Researcher: The site on this NIPSNAP domain-containing protein from Vibrio mixes greasy side chains with charged ones. A binder has to cover the first kind without burying the second unpaired, and our candidate is a nanobody.

The target sequence is MEVIMLYRIDPEKDLMFAREFLDKPLGSPSPGLSRVLNRMRYDPTGHQLFILTKVPFKEFVLVEMPPEREKPLVYMEEFQFSSIEEAEVELFKMRWKALTGKDLEAQLSE

The starting nanobody is QVQLQESGGGLVQPGGSLRLSCAASGTPSVKDPMGWYRQAPGKERELVASINSRGRTNYAESVEGRFTISRDNVKNTLYLQMNSLKPEDTAMYYCRDIVFRSWGQGTQVTVSS

Modeller: Every structure and verdict here comes from computation rather than from measurement. Numbering runs sequentially along each chain, not by an antibody scheme. Substitutions are always in the binder, and each mutant is compared with the parent sequence, meaning the best design so far.

Researcher: What would you expect F100→M, in CDR3, to do to binding strength? The starting design has no reliable placement on the target, so the phenylalanine's contacts are unknown.

Modeller: Probably weaken it. The mutant has no reliable placement either, so contacts can't explain the drop.

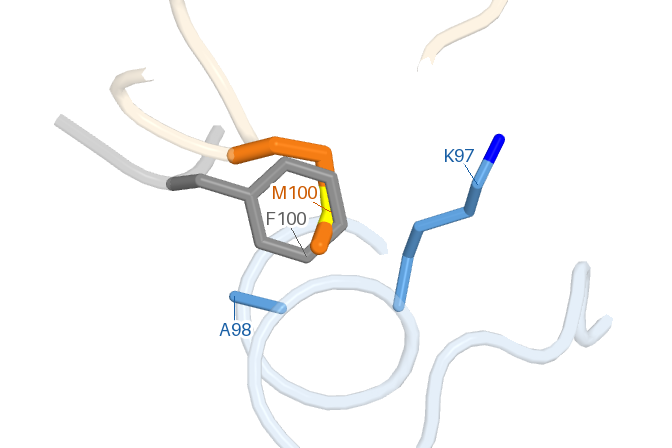
F100→M near target K97 and A98, with the old side chain gray, the new one orange and target residues blue. The close-ups each come from a single predicted structure, whose polar contacts are dashed; the text counts only contacts that most of the models share.

Researcher: Tell me if T57→N + R101→D, in CDR2 and CDR3, compromises binding. Again, there are no earlier contacts to go on.

Modeller: It doesn't; predicted binding strengthens, and this becomes the parent sequence. The nanobody now has a defined pose, with N57 grazing target E78 and D101 hydrogen bonding to target H47. Removing arginine may relieve a poor fit, but neither substitution can take the credit alone.

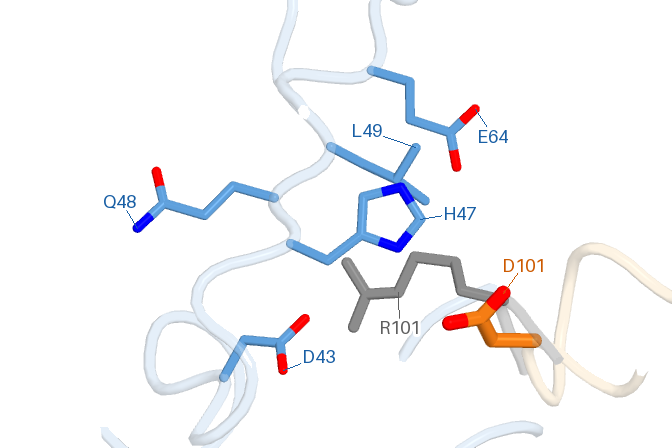
R101→D near target H47, L49 and E64.

Researcher: In CDR2, N52 lies against target E78 and F79 and hydrogen bonds to that glutamate's backbone, while R54 brushes target E90. Frankly, is N52→T + R54→M bad news?

Modeller: Yes, modelled binding suffers badly, and no dependable pose remains. Threonine may fail to reach the backbone as asparagine does, though the methionine could also be responsible.

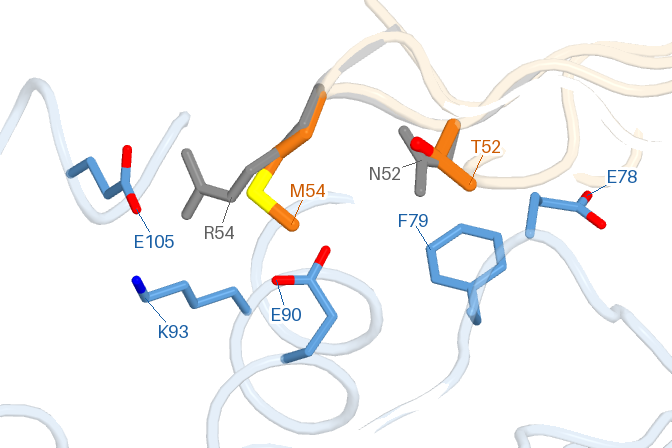
N52→T + R54→M laid onto the earlier pose, near target E78, F79 and E90.

Researcher: P33 in CDR1 rests on target F79. Is the nanobody a worse binder after P33→T?

Modeller: Yes, it is predicted to bind far worse, and its placement becomes uncertain. Proline plausibly both stiffens the loop and offers the aromatic ring a nonpolar face.

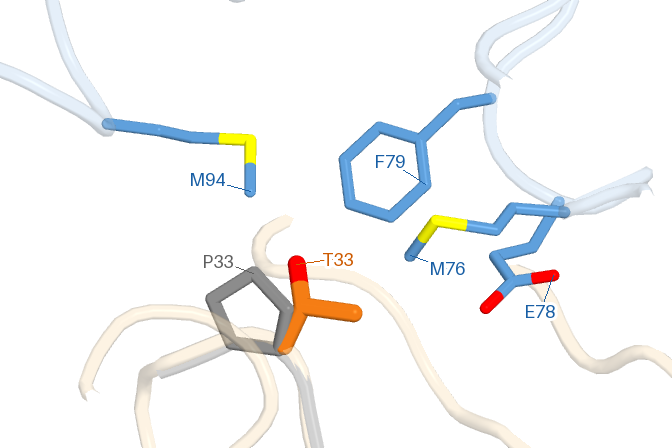
P33→T laid onto the earlier pose, near target F79 and M94.

Researcher: R56 in CDR2 leans on target E78. Is R56→N a neutral change?

Modeller: No, it is computed to be highly detrimental, leaving no trustworthy pose. A long, positive side chain may suit this acidic neighbour better than a short, neutral one.

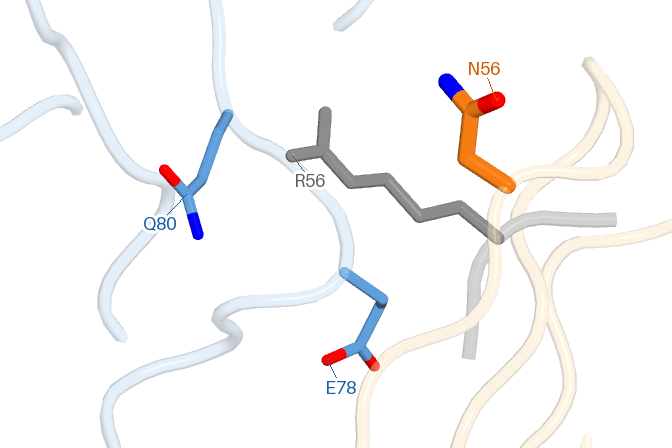
R56→N near target E78 and Q80.

Researcher: S50 in CDR2 hydrogen bonds to target E78. What would you expect from S50→Y, if anything?

Modeller: Probably much weaker binding. The mutant doesn't dock convincingly. Tyrosine keeps a hydroxyl but carries it on a large ring, which likely can't fit where serine does.

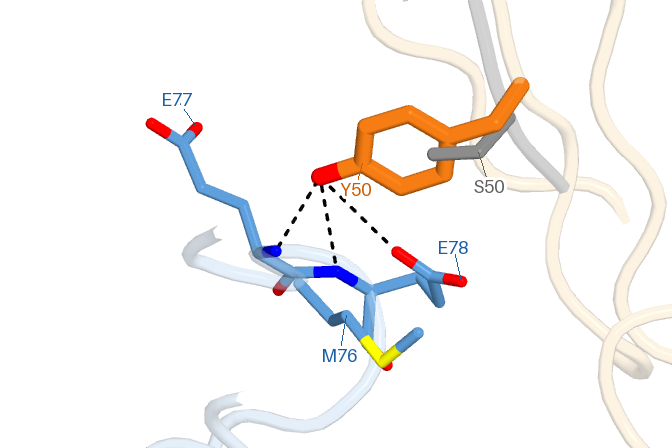
S50→Y near target M76, E77 and E78.

Researcher: D32 in CDR1 sits against target K97 in a salt bridge, and I51 in CDR2 just reaches target E78. Tell me if D32→E + I51→T compromises binding.

Modeller: Yes, severely, in the prediction, and the pose is unresolved. Glutamate keeps the charge, but its extra length may misalign the bridge. Alternatively, threonine may support CDR2 poorly; this pair can't separate the two.

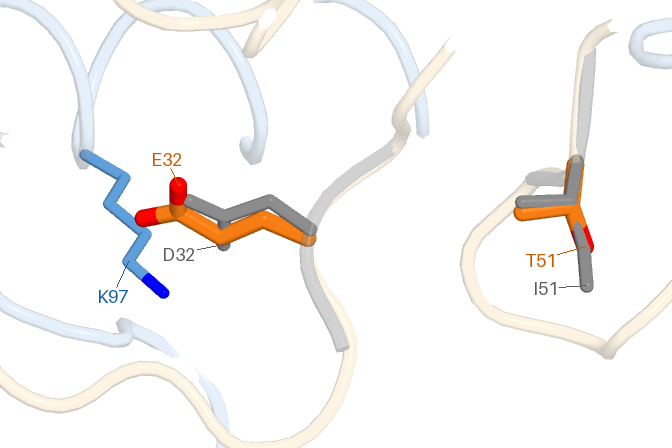
D32→E + I51→T laid onto the earlier pose, near target K97.

Researcher: Binder D101 has that hydrogen bond to target H47. Is D101→L bad news for binding?

Modeller: No, good news: predicted binding rises greatly, and the leucine joins the parent sequence. It nestles against target H47, L49 and E64. I infer that it adds nonpolar contact while removing a negative charge beside that glutamate.

Contacts also change elsewhere. Binder Y37 gains a hydrogen bond to target E78, and binder L47 and S50 settle against the same residue. Binder S50 and N52 lose their hydrogen bonds to it, and binder E44 loses a salt bridge to target K71. A design can therefore improve while giving up polar contacts.

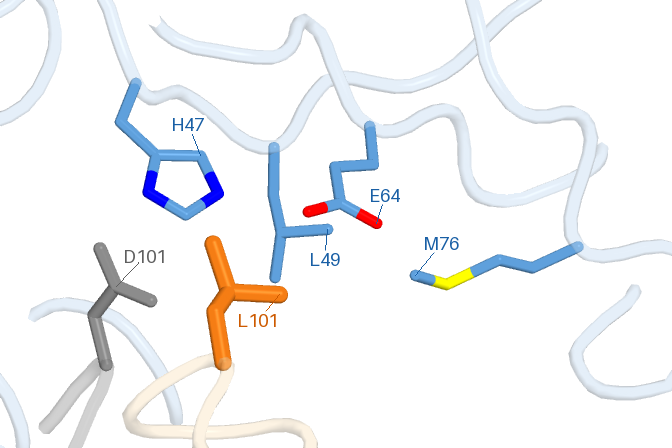
D101→L near target H47, L49 and E64.

Researcher: I98 in CDR3 presses on target F79 and M94. Does I98→M make a worse binder than the parent sequence?

Modeller: Yes, far worse as modelled, with no clear placement. Both residues are hydrophobic, so isoleucine's compact, branched shape probably matters.

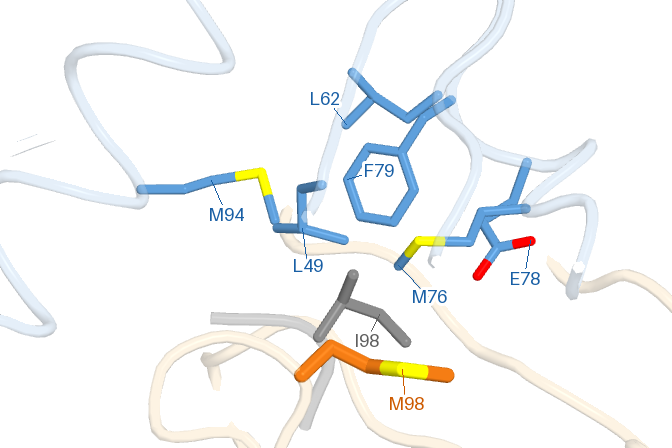
I98→M near target L62, F79 and M94.

Researcher: Binder P33 now touches target F79 and M94, while L101 meets target H47, L49 and E64. Is P33→V + L101→Y neutral?

Modeller: No, it is predicted to be very harmful, and no reliable pose emerges. Valine lacks proline's backbone constraint and tyrosine may be too bulky, so either could be at fault.

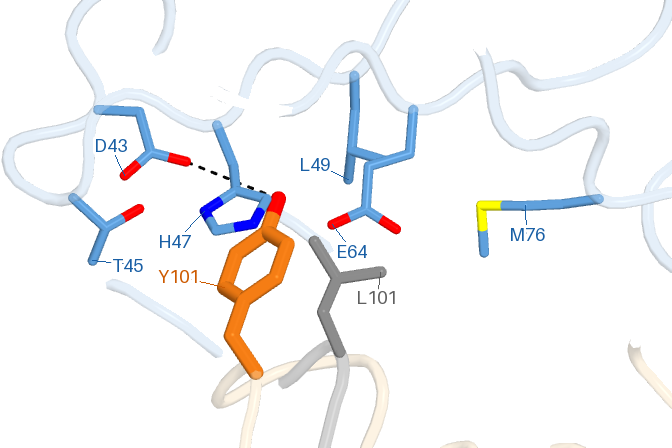
L101→Y near target H47, L49 and E64.

Researcher: R96 in CDR3 forms a salt bridge with target E64, which binder L101 touches along with target H47 and L49. What would you expect R96→M + L101→A to do?

Modeller: Probably weaken binding a great deal. The docking becomes uncertain. Methionine can't form a salt bridge and alanine covers less surface than leucine, so both losses may contribute.

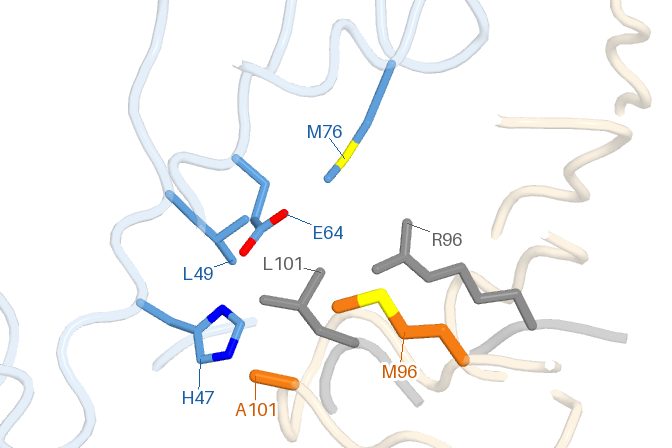
R96→M + L101→A near target H47, L49 and E64.

Researcher: P28 in CDR1 makes only glancing contact with target K97. Tell me if P28→G compromises binding.

Modeller: It doesn't; computed binding strengthens, and this mutant becomes the parent sequence. Glycine makes no consistent contact with the target, so contacts don't explain the gain. A more flexible backbone might help CDR1 settle.

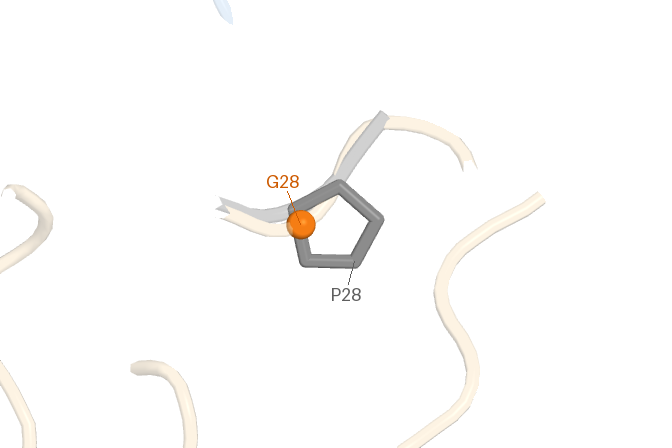
P28→G, with no target residue close enough to be drawn.

Researcher: V99 in CDR3 fits against target M94, K97 and A98, all helical residues. Plainly, is V99→Y bad news?

Modeller: Yes, expected binding suffers heavily, and the nanobody has no settled position. The helix surface may leave too little room for a ring.

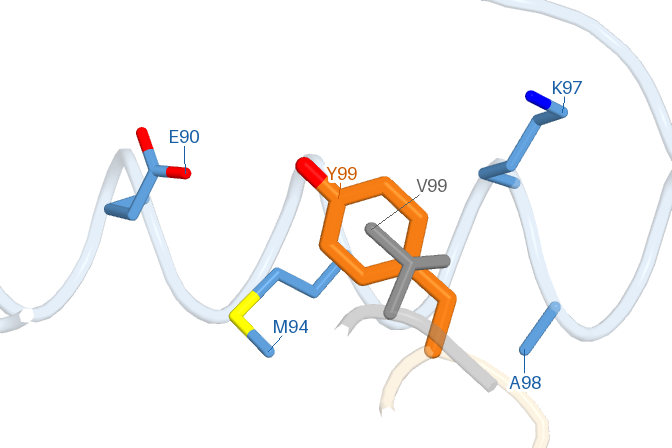
V99→Y near target M94, K97 and A98.

Researcher: With that valine still against target M94, K97 and A98, is the binder worse after V99→W?

Modeller: Yes, it is predicted to bind much worse, again without a credible pose. Two large aromatics faring alike suggests a size limit.

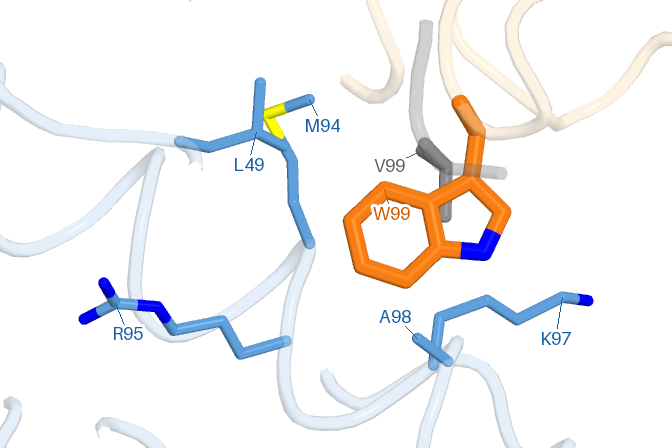
V99→W near target M94, K97 and A98.

Researcher: Binder I51 now skims target F79, and binder F100 lies on target K97 and A98. Is I51→Y + F100→M neutral for binding?

Modeller: No, the modelled effect is strongly detrimental, with no firm placement. F100→M also hurts alone in the starting design, which hints that the ring is useful, but tyrosine may disturb CDR2 as well.

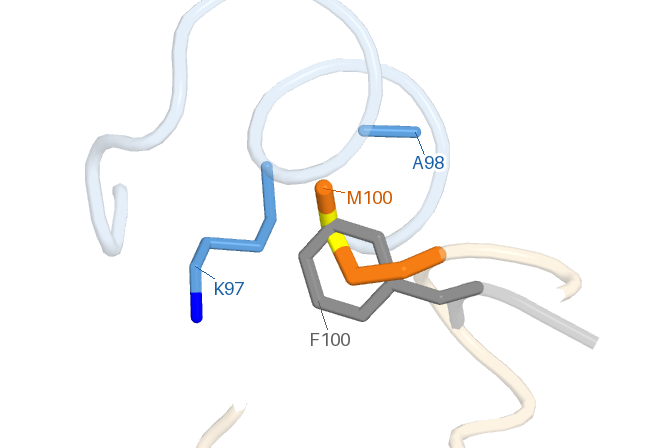
F100→M near target K97 and A98.

Researcher: K31 in CDR1 has no lasting target contact, while binder L101 rests on target H47 and E64. What do you expect of K31→R + L101→R?

Modeller: Probably far weaker binding. R101 does form salt bridges with target D43 and E64, and R31 grazes target D103, but the pose shifts. Binder P33 leaves target M94, and binder S50 and N52 leave target F79. Binder Y37 comes to rest on target E78, and binder R54 on target E90, close to the like charge of target K93. The new bridges seem not to repay the lost packing and possible repulsion, though neither substitution is isolated.

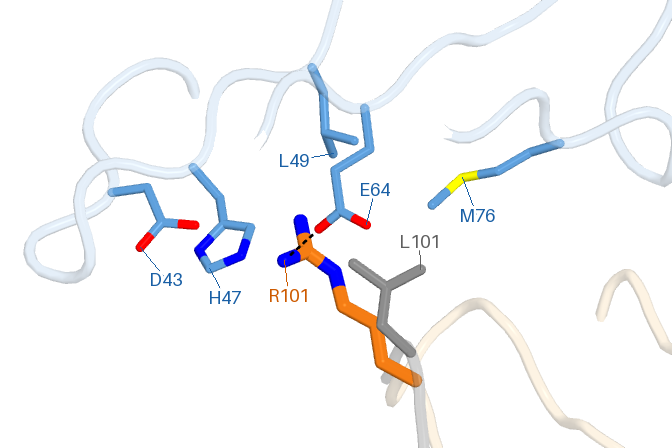
L101→R near target D43, H47 and E64.

Researcher: Binder R96 still makes its salt bridge to target E64. Is R96→W bad news?

Modeller: Yes, predicted binding falls sharply, and no dependable pose remains. The lost charge pairing is a likely cause, consistent with the mutant carrying methionine here, though tryptophan's bulk may add to it.

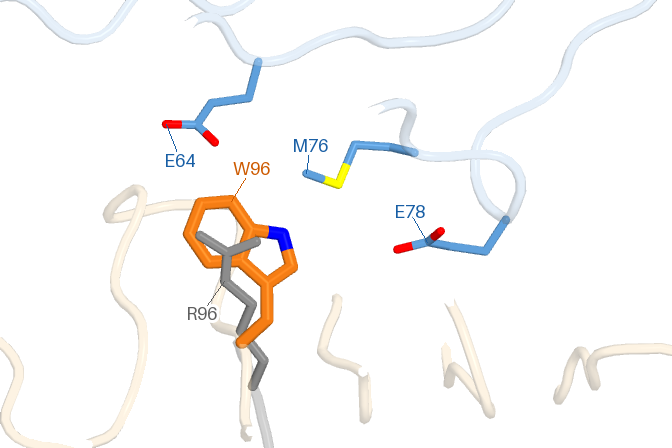
R96→W near target E64, M76 and E78.

Researcher: Which design comes out best overall?

Modeller: The one carrying P28→G + T57→N + R101→L, with the leucine reached by way of aspartate. It is predicted to bind far better than the start, with moderate confidence in its interface.

Its sequence is QVQLQESGGGLVQPGGSLRLSCAASGTGSVKDPMGWYRQAPGKERELVASINSRGRNNYAESVEGRFTISRDNVKNTLYLQMNSLKPEDTAMYYCRDIVFLSWGQGTQVTVSS

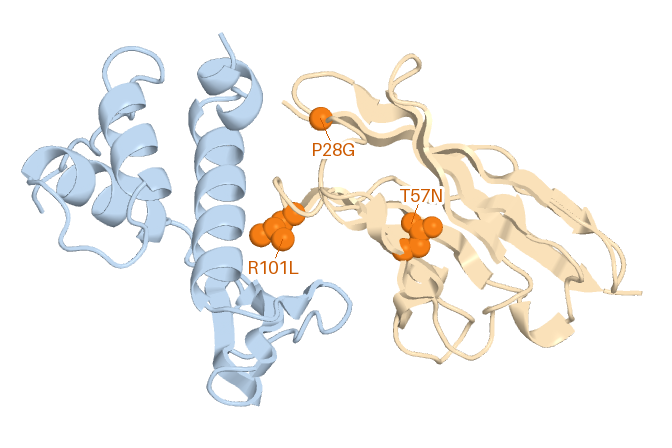
The final complex, with the target pale blue, the binder pale orange and side chains that differ from the start as orange spheres.

Researcher: So what does this target want from a binder?

Modeller: The predictions favor closely fitted nonpolar side chains. Binder P33 and branched I98 cover target F79 and M94, while small V99 and aromatic F100 lie along the helix at target K97 and A98. Beside target H47 and E64, leucine at binder position 101 gives the clearest single gain.

Around these they favor matched polar partners: binder R96 for target E64, D32 for target K97, and, though never varied, framework Y37 for target E78 and S53 for target E90. They also favor keeping the binder's small S50 and its R56, with glycine at position 28.

They argue against large aromatics at binder positions 50, 96 and 99, methionine at 98 or 100, an acid at 101, replacing P33, and adding salt bridges at the expense of nonpolar packing.